The target is a protein from Campylobacterota, annotated as a dynein heavy chain 3 AAA+ lid domain-containing protein; the sequence used may be one domain of it.

Target sequence: MKIKNNVIKIGKGILLASLLATSTFATEKYTKVDRIKDMLTMAEALDDIQMGLLFRCKDGECVKTGINRIKKVLHTIERVDPKDFLDEEQLHANKFAKKTRSMIEMYLDEIEDAVKDNNQEEILHNYTLAMRQCMSCHLRLRK

The site is mostly helical. It centres on the target stretch from Lys32 to Asp48, which is basic at one end, acidic at the other and hydrophobic in between, around Ile36, Met39 and Leu40. Target Arg69, Phe85, Asp87, His138 and Arg142 complete the surface.

The starting design is a 76-residue minibinder that meets this site with its first two helices and the loop joining them.

Starting sequence: SLLYRAIKSFARQRVSLFMDPDEEEVSDEEVDLLIDSFKRFMKKRGIDIEDLGVDDDDLREMFDSALEEINRERNQ

Modelled complex:
Amino acid sequence: MKIKNNVIKIGKGILLASLLATSTFATEKYTKVDRIKDMLTMAEALDDIQMGLLFRCKDGECVKTGINRIKKVLHTIERVDPKDFLDEEQLHANKFAKKTRSMIEMYLDEIEDAVKDNNQEEILHNYTLAMRQCMSCHLRLRK
Amino acid sequence: SLLYRAIKSFARQRVSLFMDPDEEEVSDEEVDLLIDSFKRFMKKRGIDIEDLGVDDDDLREMFDSALEEINRERNQ
Repeated sequence: MKIKNNVIKIGKGILLASLLATSTFATEKYTKVDRIKDMLTMAEALDDIQMGLLFRCKDGECVKTGINRIKKVLHTIERVDPKDFLDEEQLHANKFAKKTRSMIEMYLDEIEDAVKDNNQEEILHNYTLAMRQCMSCHLRLRK
Repeated sequence: SLLYRAIKSFARQRVSLFMDPDEEEVSDEEVDLLIDSFKRFMKKRGIDIEDLGVDDDDLREMFDSALEEINRERNQ
């Protein structure tokens, strides 16, 4: 029996209990790799929404899937300690970052409604606004 | 080559999403994430990289070269 595998399983049980206790009082660590993976996920999801606009997918599935991937990332970042996401000199802008994420989610909700109504103009309109919010955050916080 | 031009264009667009302005290089793990994202991007557009006869080492070398060029552009 591999000691490594047994230690991992035992450690997972202990870490889960510790994580539950600490999650009452602290947030999970968010690494640079996590951030890059999430940003790539958002870029891929925006591309998926764009492809759904141009080439129609069944029942708007690719648009809905893209929206859900972005929302998952936004919800993950919302739970992250700002110090793990923003550079130290940018911590003063956390309120701006939170508002920007909220606006993105609002536009994504409008896209979902527009998909239900088969309203391509509203899908495009809200997609453009969501994209602008993504770029505004990068232009202000990533220079 | 056309593939290299696509890689450079893709990498230029994606690096702005995650690389801080004062960073000098992308780590090996970060390059791996970028390459995987590129493979998914191309596959969704009907292009399987394996069908082009490019192995993973060749693809990695192309990405390393493209990222070096992009980093030079950022320092201008």

All structures and outcomes here are computed, and none rests on a binding measurement. Each design edits the best binder so far, called the parent, and is compared with it.

## Design 1: E30D

E30D is predicted to reduce binding. In the parent, Glu30 of helix 2 forms a salt bridge with target Lys32 and lies against target Ile36. With aspartate, the complex cannot be modelled reliably. The charge is conserved, so the shorter side chain may simply lack the reach for these contacts. The parent is kept.

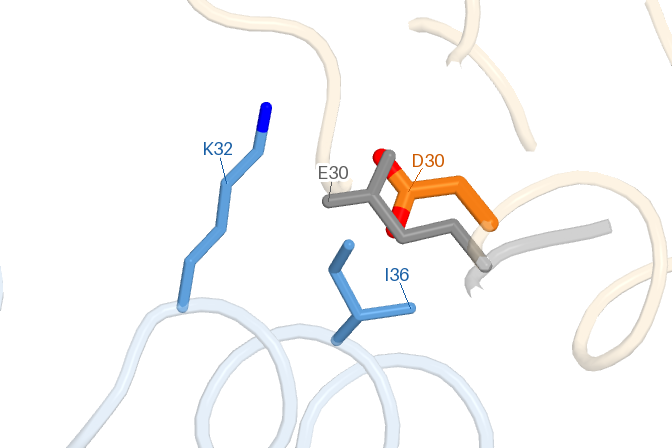
E30D near target Lys32 and Ile36, with the old side chain in gray, the new one in orange and target residues in blue. Here and below, any dashes link polar atoms that lie close in one sampled model; the description keeps to bonds found in a majority of the models.

## Design 2: F41Y

Once F41Y is introduced, the modelled interaction stays about the same. Position 41 of helix 2 only grazes target Asp47 with either ring, so the added hydroxyl apparently finds little to do. A new contact between binder Leu33 and target Lys37 brings no evident gain, and the edit is not adopted.

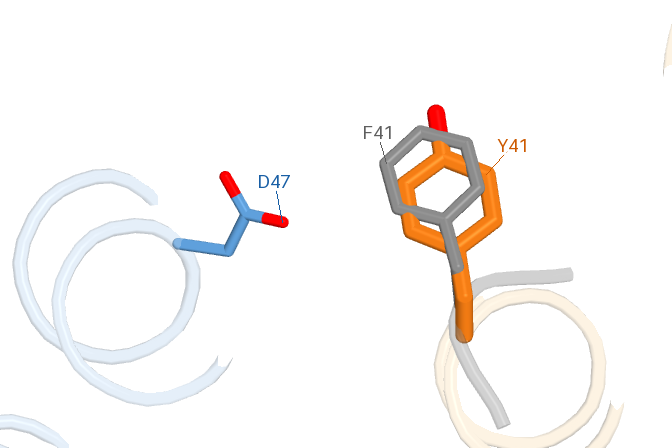
F41Y beside target Asp47.

## Design 3: E30W

E30W yields a binder expected to grip the target less firmly than the parent. No dependable binding arrangement emerges. Tryptophan offers ample nonpolar surface for target Ile36, but it cannot form a salt bridge with target Lys32 and may be too bulky. Glu30 stays.

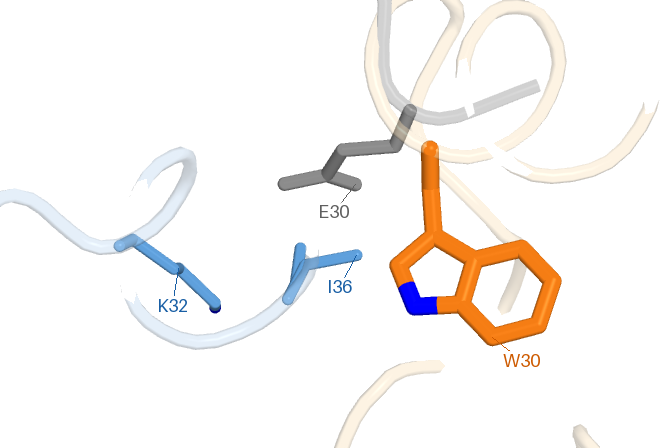
E30W with target Lys32 and Ile36.

## Design 4: V26L

The computed outcome of V26L is improved engagement of the target. Val26, in the loop, makes no lasting contact, whereas the longer leucine just reaches target Lys32 and Ile36. Elsewhere, binder Phe18 meets target Met39, binder Glu23 pairs with target Arg35, and binder Glu25 makes a backbone hydrogen bond to target Lys32. Leucine may therefore help mainly by settling the loop. This design becomes the parent.

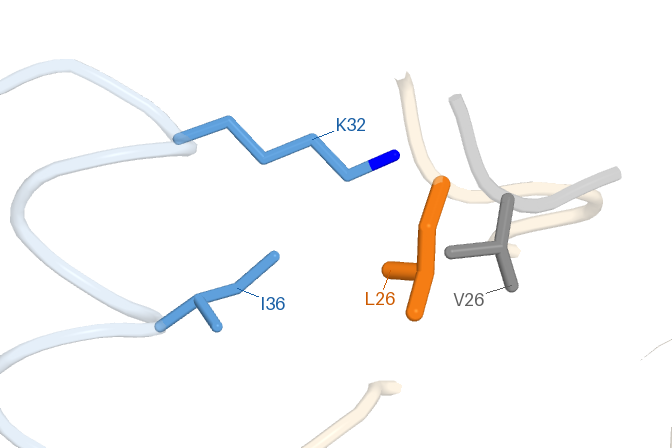
V26L near target Lys32 and Ile36.

## Design 5: S16V+S37V

In silico, S16V+S37V should lower affinity sharply. Ser16 of helix 1 only brushes target Arg142, while Ser37 of helix 2 rests against target Leu40 and hydrogen bonds to target Glu44. The edited binder has no reliable placement. Valine lacks a hydroxyl and is less suited to helices than many residues, but the two edits cannot be separated. Both are dropped.

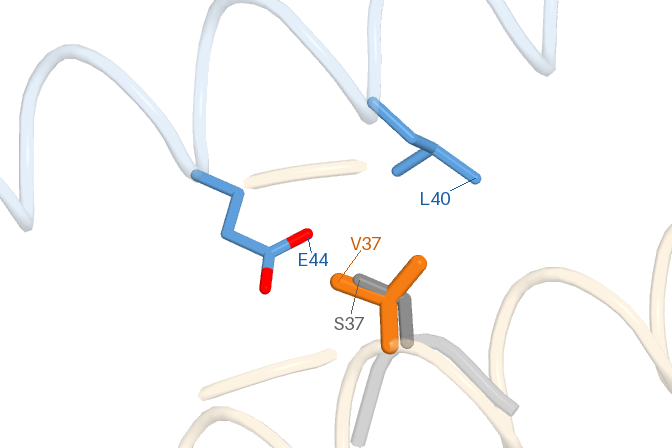
S37V with target Leu40 and Glu44.

## Design 6: E30N

For binding, E30N is predicted to be strongly detrimental. In this parent, Glu30 lies against target Lys32, Val33 and Ile36 while keeping its salt bridge to that lysine. Asparagine is both shorter and neutral, and the modelled complex again becomes uncertain. Together with aspartate and tryptophan, it suggests that this position needs both the length and the charge of glutamate, which is retained.

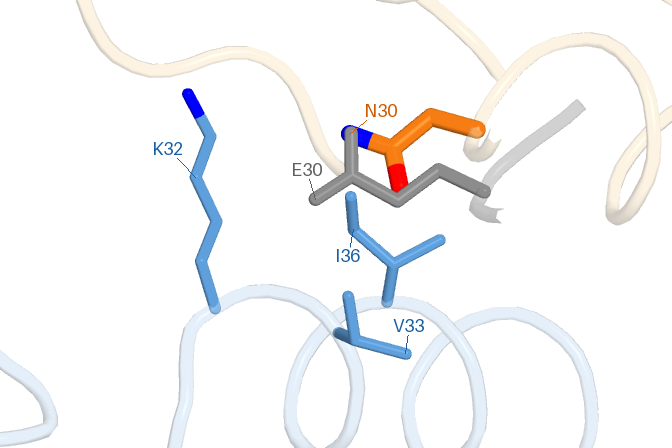
E30N among target Lys32, Val33 and Ile36.

## Design 7: R14Q

R14Q has little predicted effect on binding. Arg14 of helix 1 lies across target Leu40 and Ala43 and forms a salt bridge with target Asp47; glutamine keeps only the leucine contact. Binder Lys44 now pairs with that aspartate and hydrogen bonds to the backbone of target Glu44, and binder Phe41 settles against the aspartate too. These shifts may offset the loss. The parent stands.

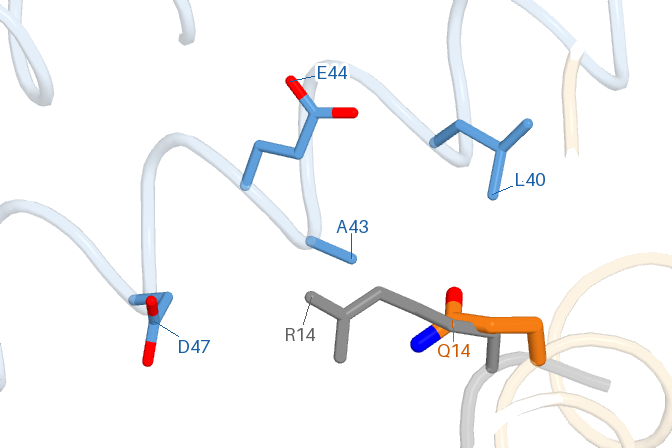
R14Q with target Leu40, Ala43, Glu44 and Asp47.

## Design 8: R45L

With R45L in place, the computed interaction persists essentially unaltered. Arg45 of helix 2 only skims target Asp47 and Met51, and leucine makes no sustained contact. The position appears too peripheral for its charge to matter much. The edit is not carried forward.

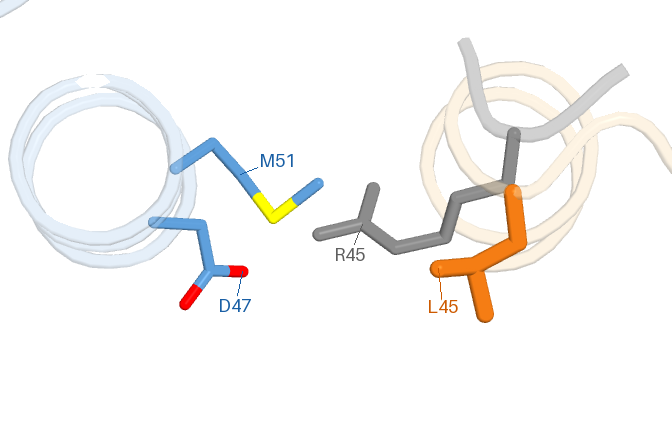
R45L near target Asp47 and Met51.

## Design 9: E29Y+F41Y

E29Y+F41Y gives a binder predicted to hold the target more firmly. Glu29 of helix 2 contacts only target Val33. Tyrosine keeps that contact, lies along target Lys37 and hydrogen bonds to it, as suits a ring tipped with a hydroxyl. Tyr41 also sits more fully against target Asp47. F41Y alone was neutral on an earlier parent, which points to Tyr29 without excluding a joint effect. Both edits enter the new parent.

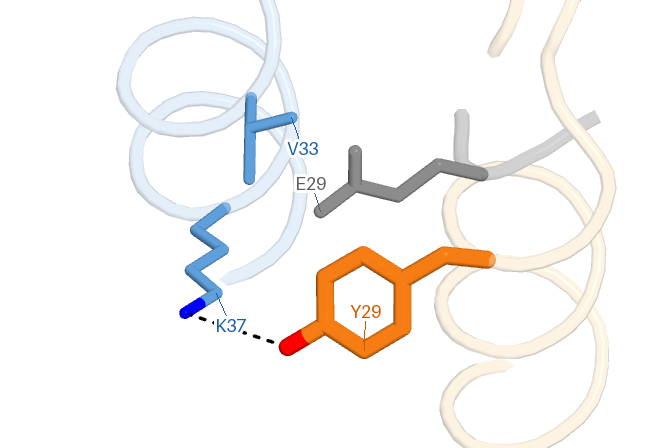
E29Y with target Val33 and Lys37.

## Design 10: F18I

The modelled outcome of F18I is no appreciable change. Phe18 of helix 1 covers target Ile36, Met39 and Leu40 and makes a backbone hydrogen bond to target Arg35. Isoleucine retains only target Ile36 and Leu40, which may be the part of the patch that matters most. Binder Glu23 switches its salt bridge from target Arg35 to Lys32, binder Glu25 loses its backbone bond, and binder Lys44 and Arg45 gain packing. Phe18 is kept.

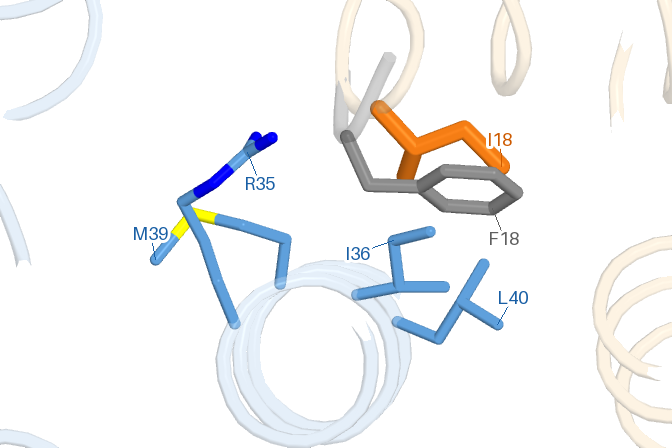
F18I with target Arg35, Ile36, Met39 and Leu40.

## Design 11: L26H+K44Y

By computation, L26H+K44Y should lower affinity substantially. His26 loses the light contacts that leucine makes from the loop. In helix 2, Tyr44 rests against target Asp48 and Cys62, removing a like-charge approach to target Arg69 but also the salt bridge to target Asp48. Binder Phe18 moves from target Ile36 and Leu40 to Ala43 and Leu46, suggesting a displaced interface. Either edit could be responsible, and neither is kept.

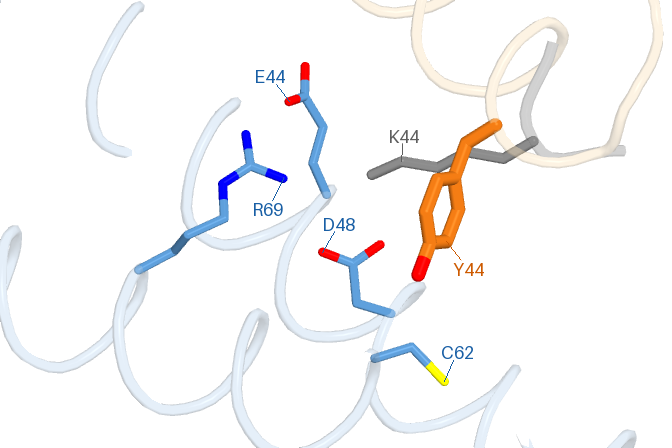
K44Y with target Glu44, Asp48, Cys62 and Arg69.

## Design 12: Y29M

Y29M is detrimental to predicted binding. Methionine still touches target Val33 but gives up both the packing and the hydrogen bond with target Lys37. Binder Asp20 and Glu23 also lose their salt bridges to target Arg35, although the glutamate finds target Lys32. Neither methionine nor the original glutamate engages target Lys37, supporting the inference that tyrosine helps through that residue. Tyr29 remains.

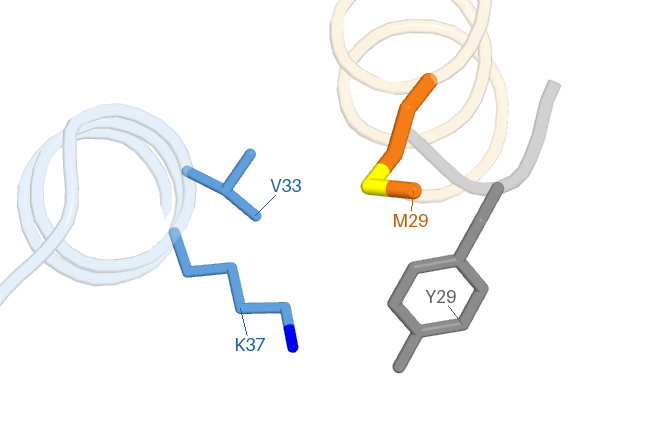
Y29M beside target Val33 and Lys37.

## Design 13: D20G

D20G is expected to leave binding roughly as it is. Asp20, in the loop, forms salt bridges with target Arg35 and Arg142, and glycine has no persistent contact. Exposed salt bridges often yield little once the cost of shedding water is paid, which may explain why these are dispensable. The parent is unchanged.

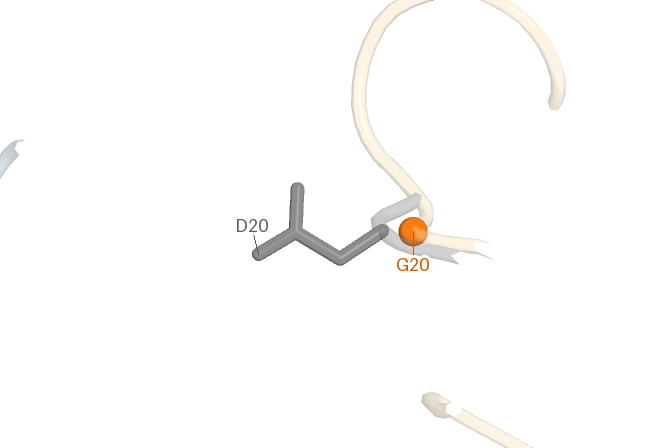
D20G, with the old binder laid onto the new pose and no target residue close enough to be drawn.

## Design 14: R14K

Once R14K is introduced, the predicted interaction weakens. Lysine keeps the contacts with target Leu40 and Ala43 but not the salt bridge to target Asp47, which binder Lys44 and Arg45 take over. Binder Asp20 also parts from target Arg35. Glutamine lost the same bridge at position 14 without penalty on an earlier parent, so the contacts do not readily explain this result. Arg14 stays.

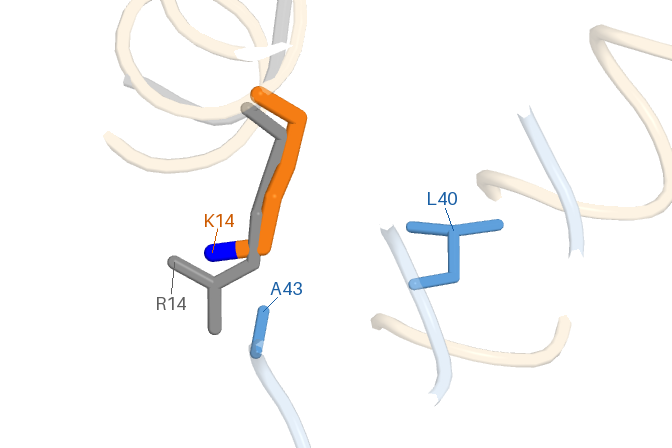
R14K with target Leu40 and Ala43, the old binder laid onto the new pose.

## Design 15: M19F+S37M

M19F+S37M yields a binder expected to grip the target far less firmly. Met19, in the loop, has only glancing contact with target Lys32 and Arg142. Methionine at position 37 cannot replace the serine's hydrogen bond to target Glu44 and may crowd target Leu40. No trustworthy complex is obtained, however, and Phe19 may share responsibility. Both edits are discarded.

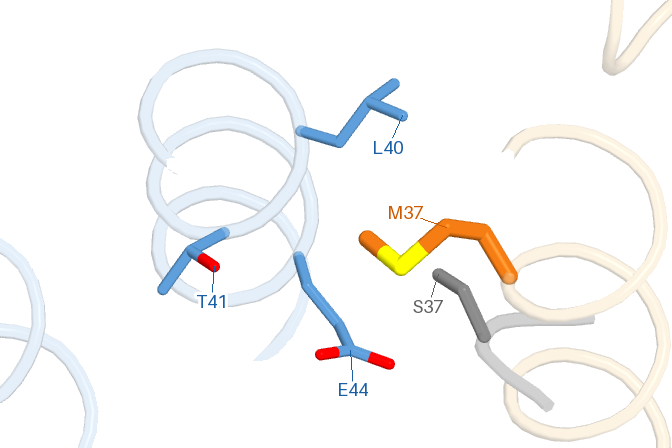
S37M with target Leu40, Thr41 and Glu44.

## Design 16: R14A+L26V

The predicted outcome of R14A+L26V is a large loss of engagement. Neither shortened side chain keeps a steady hold on the target, and binder Phe18 leaves target Ile36. New contacts from binder Leu34 and Lys44 evidently do not compensate. L26V reverses an earlier gain and probably contributes, so the cost of alanine alone is unknown. The parent is retained.

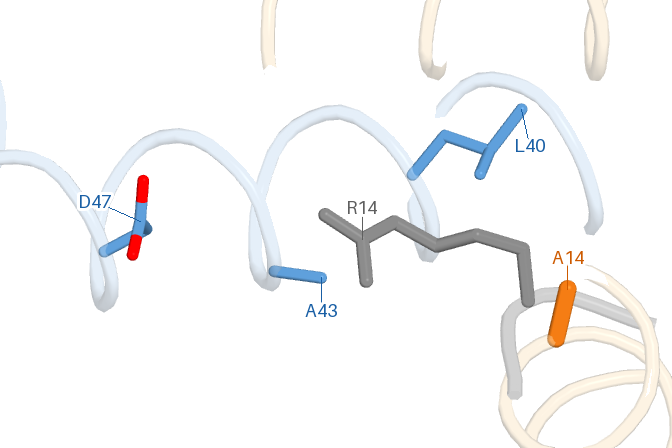
R14A with target Leu40, Ala43 and Asp47.

## Design 17: E23D+S37D

In silico, E23D+S37D should lower affinity. The shorter Asp23 loses the loop's packing against target Lys32 and its salt bridge to target Arg35. Asp37 replaces a hydrogen bond to target Glu44 with a like charge close by, although binder Lys44 now pairs with that glutamate. Repulsion is a plausible cause, but neither edit is tested alone. Both are set aside.

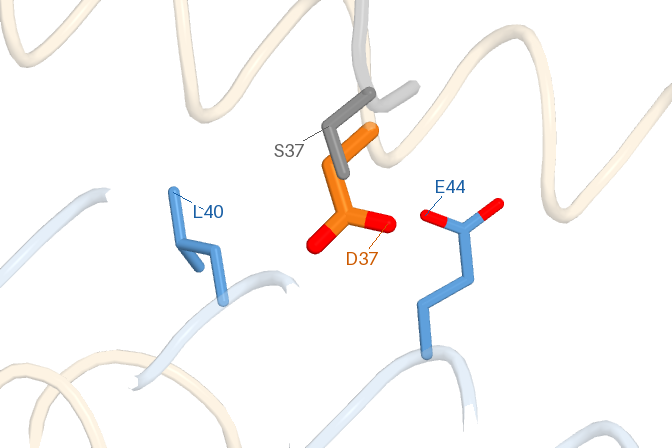
S37D with target Leu40 and Glu44.

## Design 18: D20L

For binding, D20L is predicted to be beneficial. Leucine gives up the salt bridges to target Arg35 and Arg142 and instead rests against the first of these arginines. Since removing the aspartate side chain with glycine was neutral, the gain probably comes from added nonpolar contact, which the long stem of an arginine can accept. This design becomes the parent.

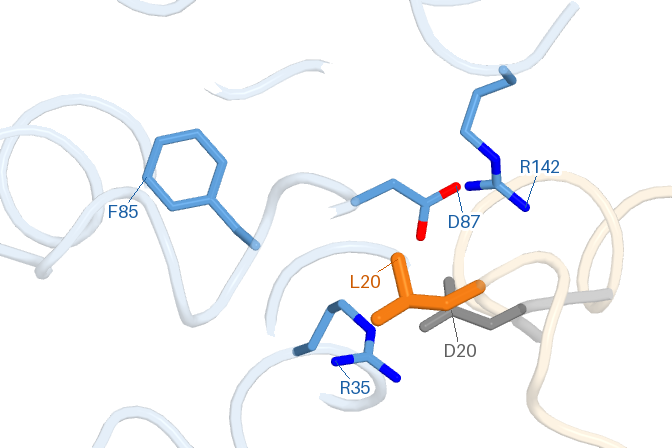
D20L with target Arg35, Phe85, Asp87 and Arg142.

## Design 19: L34E

L34E is predicted to reduce binding severely. Leu34 of helix 2 makes only slight contact with target Leu40, yet with glutamate the binder cannot be placed with any certainty. So light a contact does not explain the size of the loss. The charge may be poorly tolerated beside the hydrophobic patch, or leucine may support the binder's own fold. Leu34 is kept.

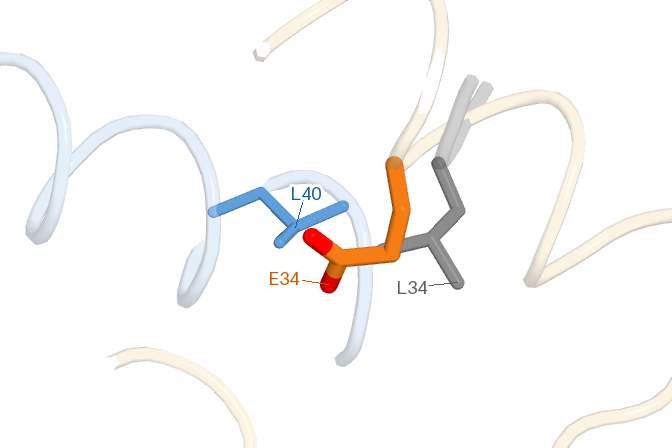
L34E near target Leu40.

## Final design and target preferences

The best binder is design 18, which carries D20L+V26L+E29Y+F41Y. It is predicted to bind far better than the starting design, and its interface is modelled with confidence.

Final sequence: SLLYRAIKSFARQRVSLFMLPDEEELSDYEVDLLIDSFKRYMKKRGIDIEDLGVDDDDLREMFDSALEEINRERNQ

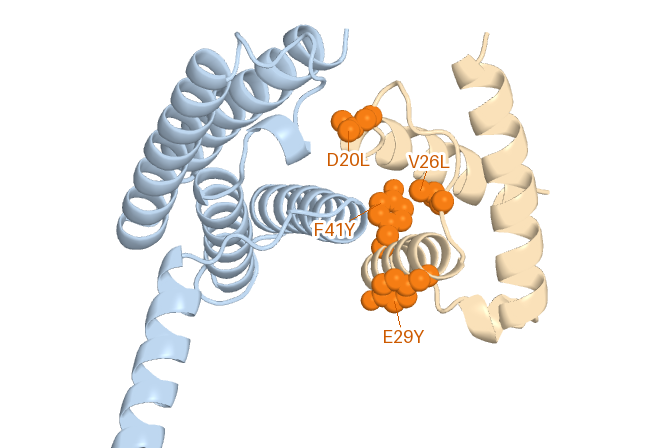
The whole final complex, with the target in pale blue, the binder in pale orange and side chains that differ from the start as orange spheres.

The predictions favor a binder that covers the target's hydrophobic patch and secures it with well-placed polar groups. Glutamate at binder position 30, spanning target Lys32, Val33 and Ile36, is the clearest requirement. Position 18 suits a hydrophobic side chain, phenylalanine or isoleucine, over target Ile36 and Leu40. Tyrosine at 29 is favored for reaching target Lys37, and leucines at loop positions 20 and 26 for adding nonpolar contact at the basic end of the site.

At the acidic end, binder Arg14, Arg40 and Lys44 pair with target Asp47, Glu44 and Asp48, respectively. Position 14 also tolerates glutamine, while Arg40 is untested and Lys44 is changed only alongside another edit. The small hydrogen-bond donor Ser37 appears worth preserving, although every replacement likewise comes with a second edit. Positions 41 and 45 are indifferent to the single edits tried.

The predictions disfavor shortening, neutralizing or enlarging Glu30, and placing glutamate at 34, methionine at 29 or lysine at 14. They also caution against an acid facing target Glu44. Neither a conserved charge nor a light contact makes an edit safe, and a salt bridge on this surface can be worth less than a well-placed leucine.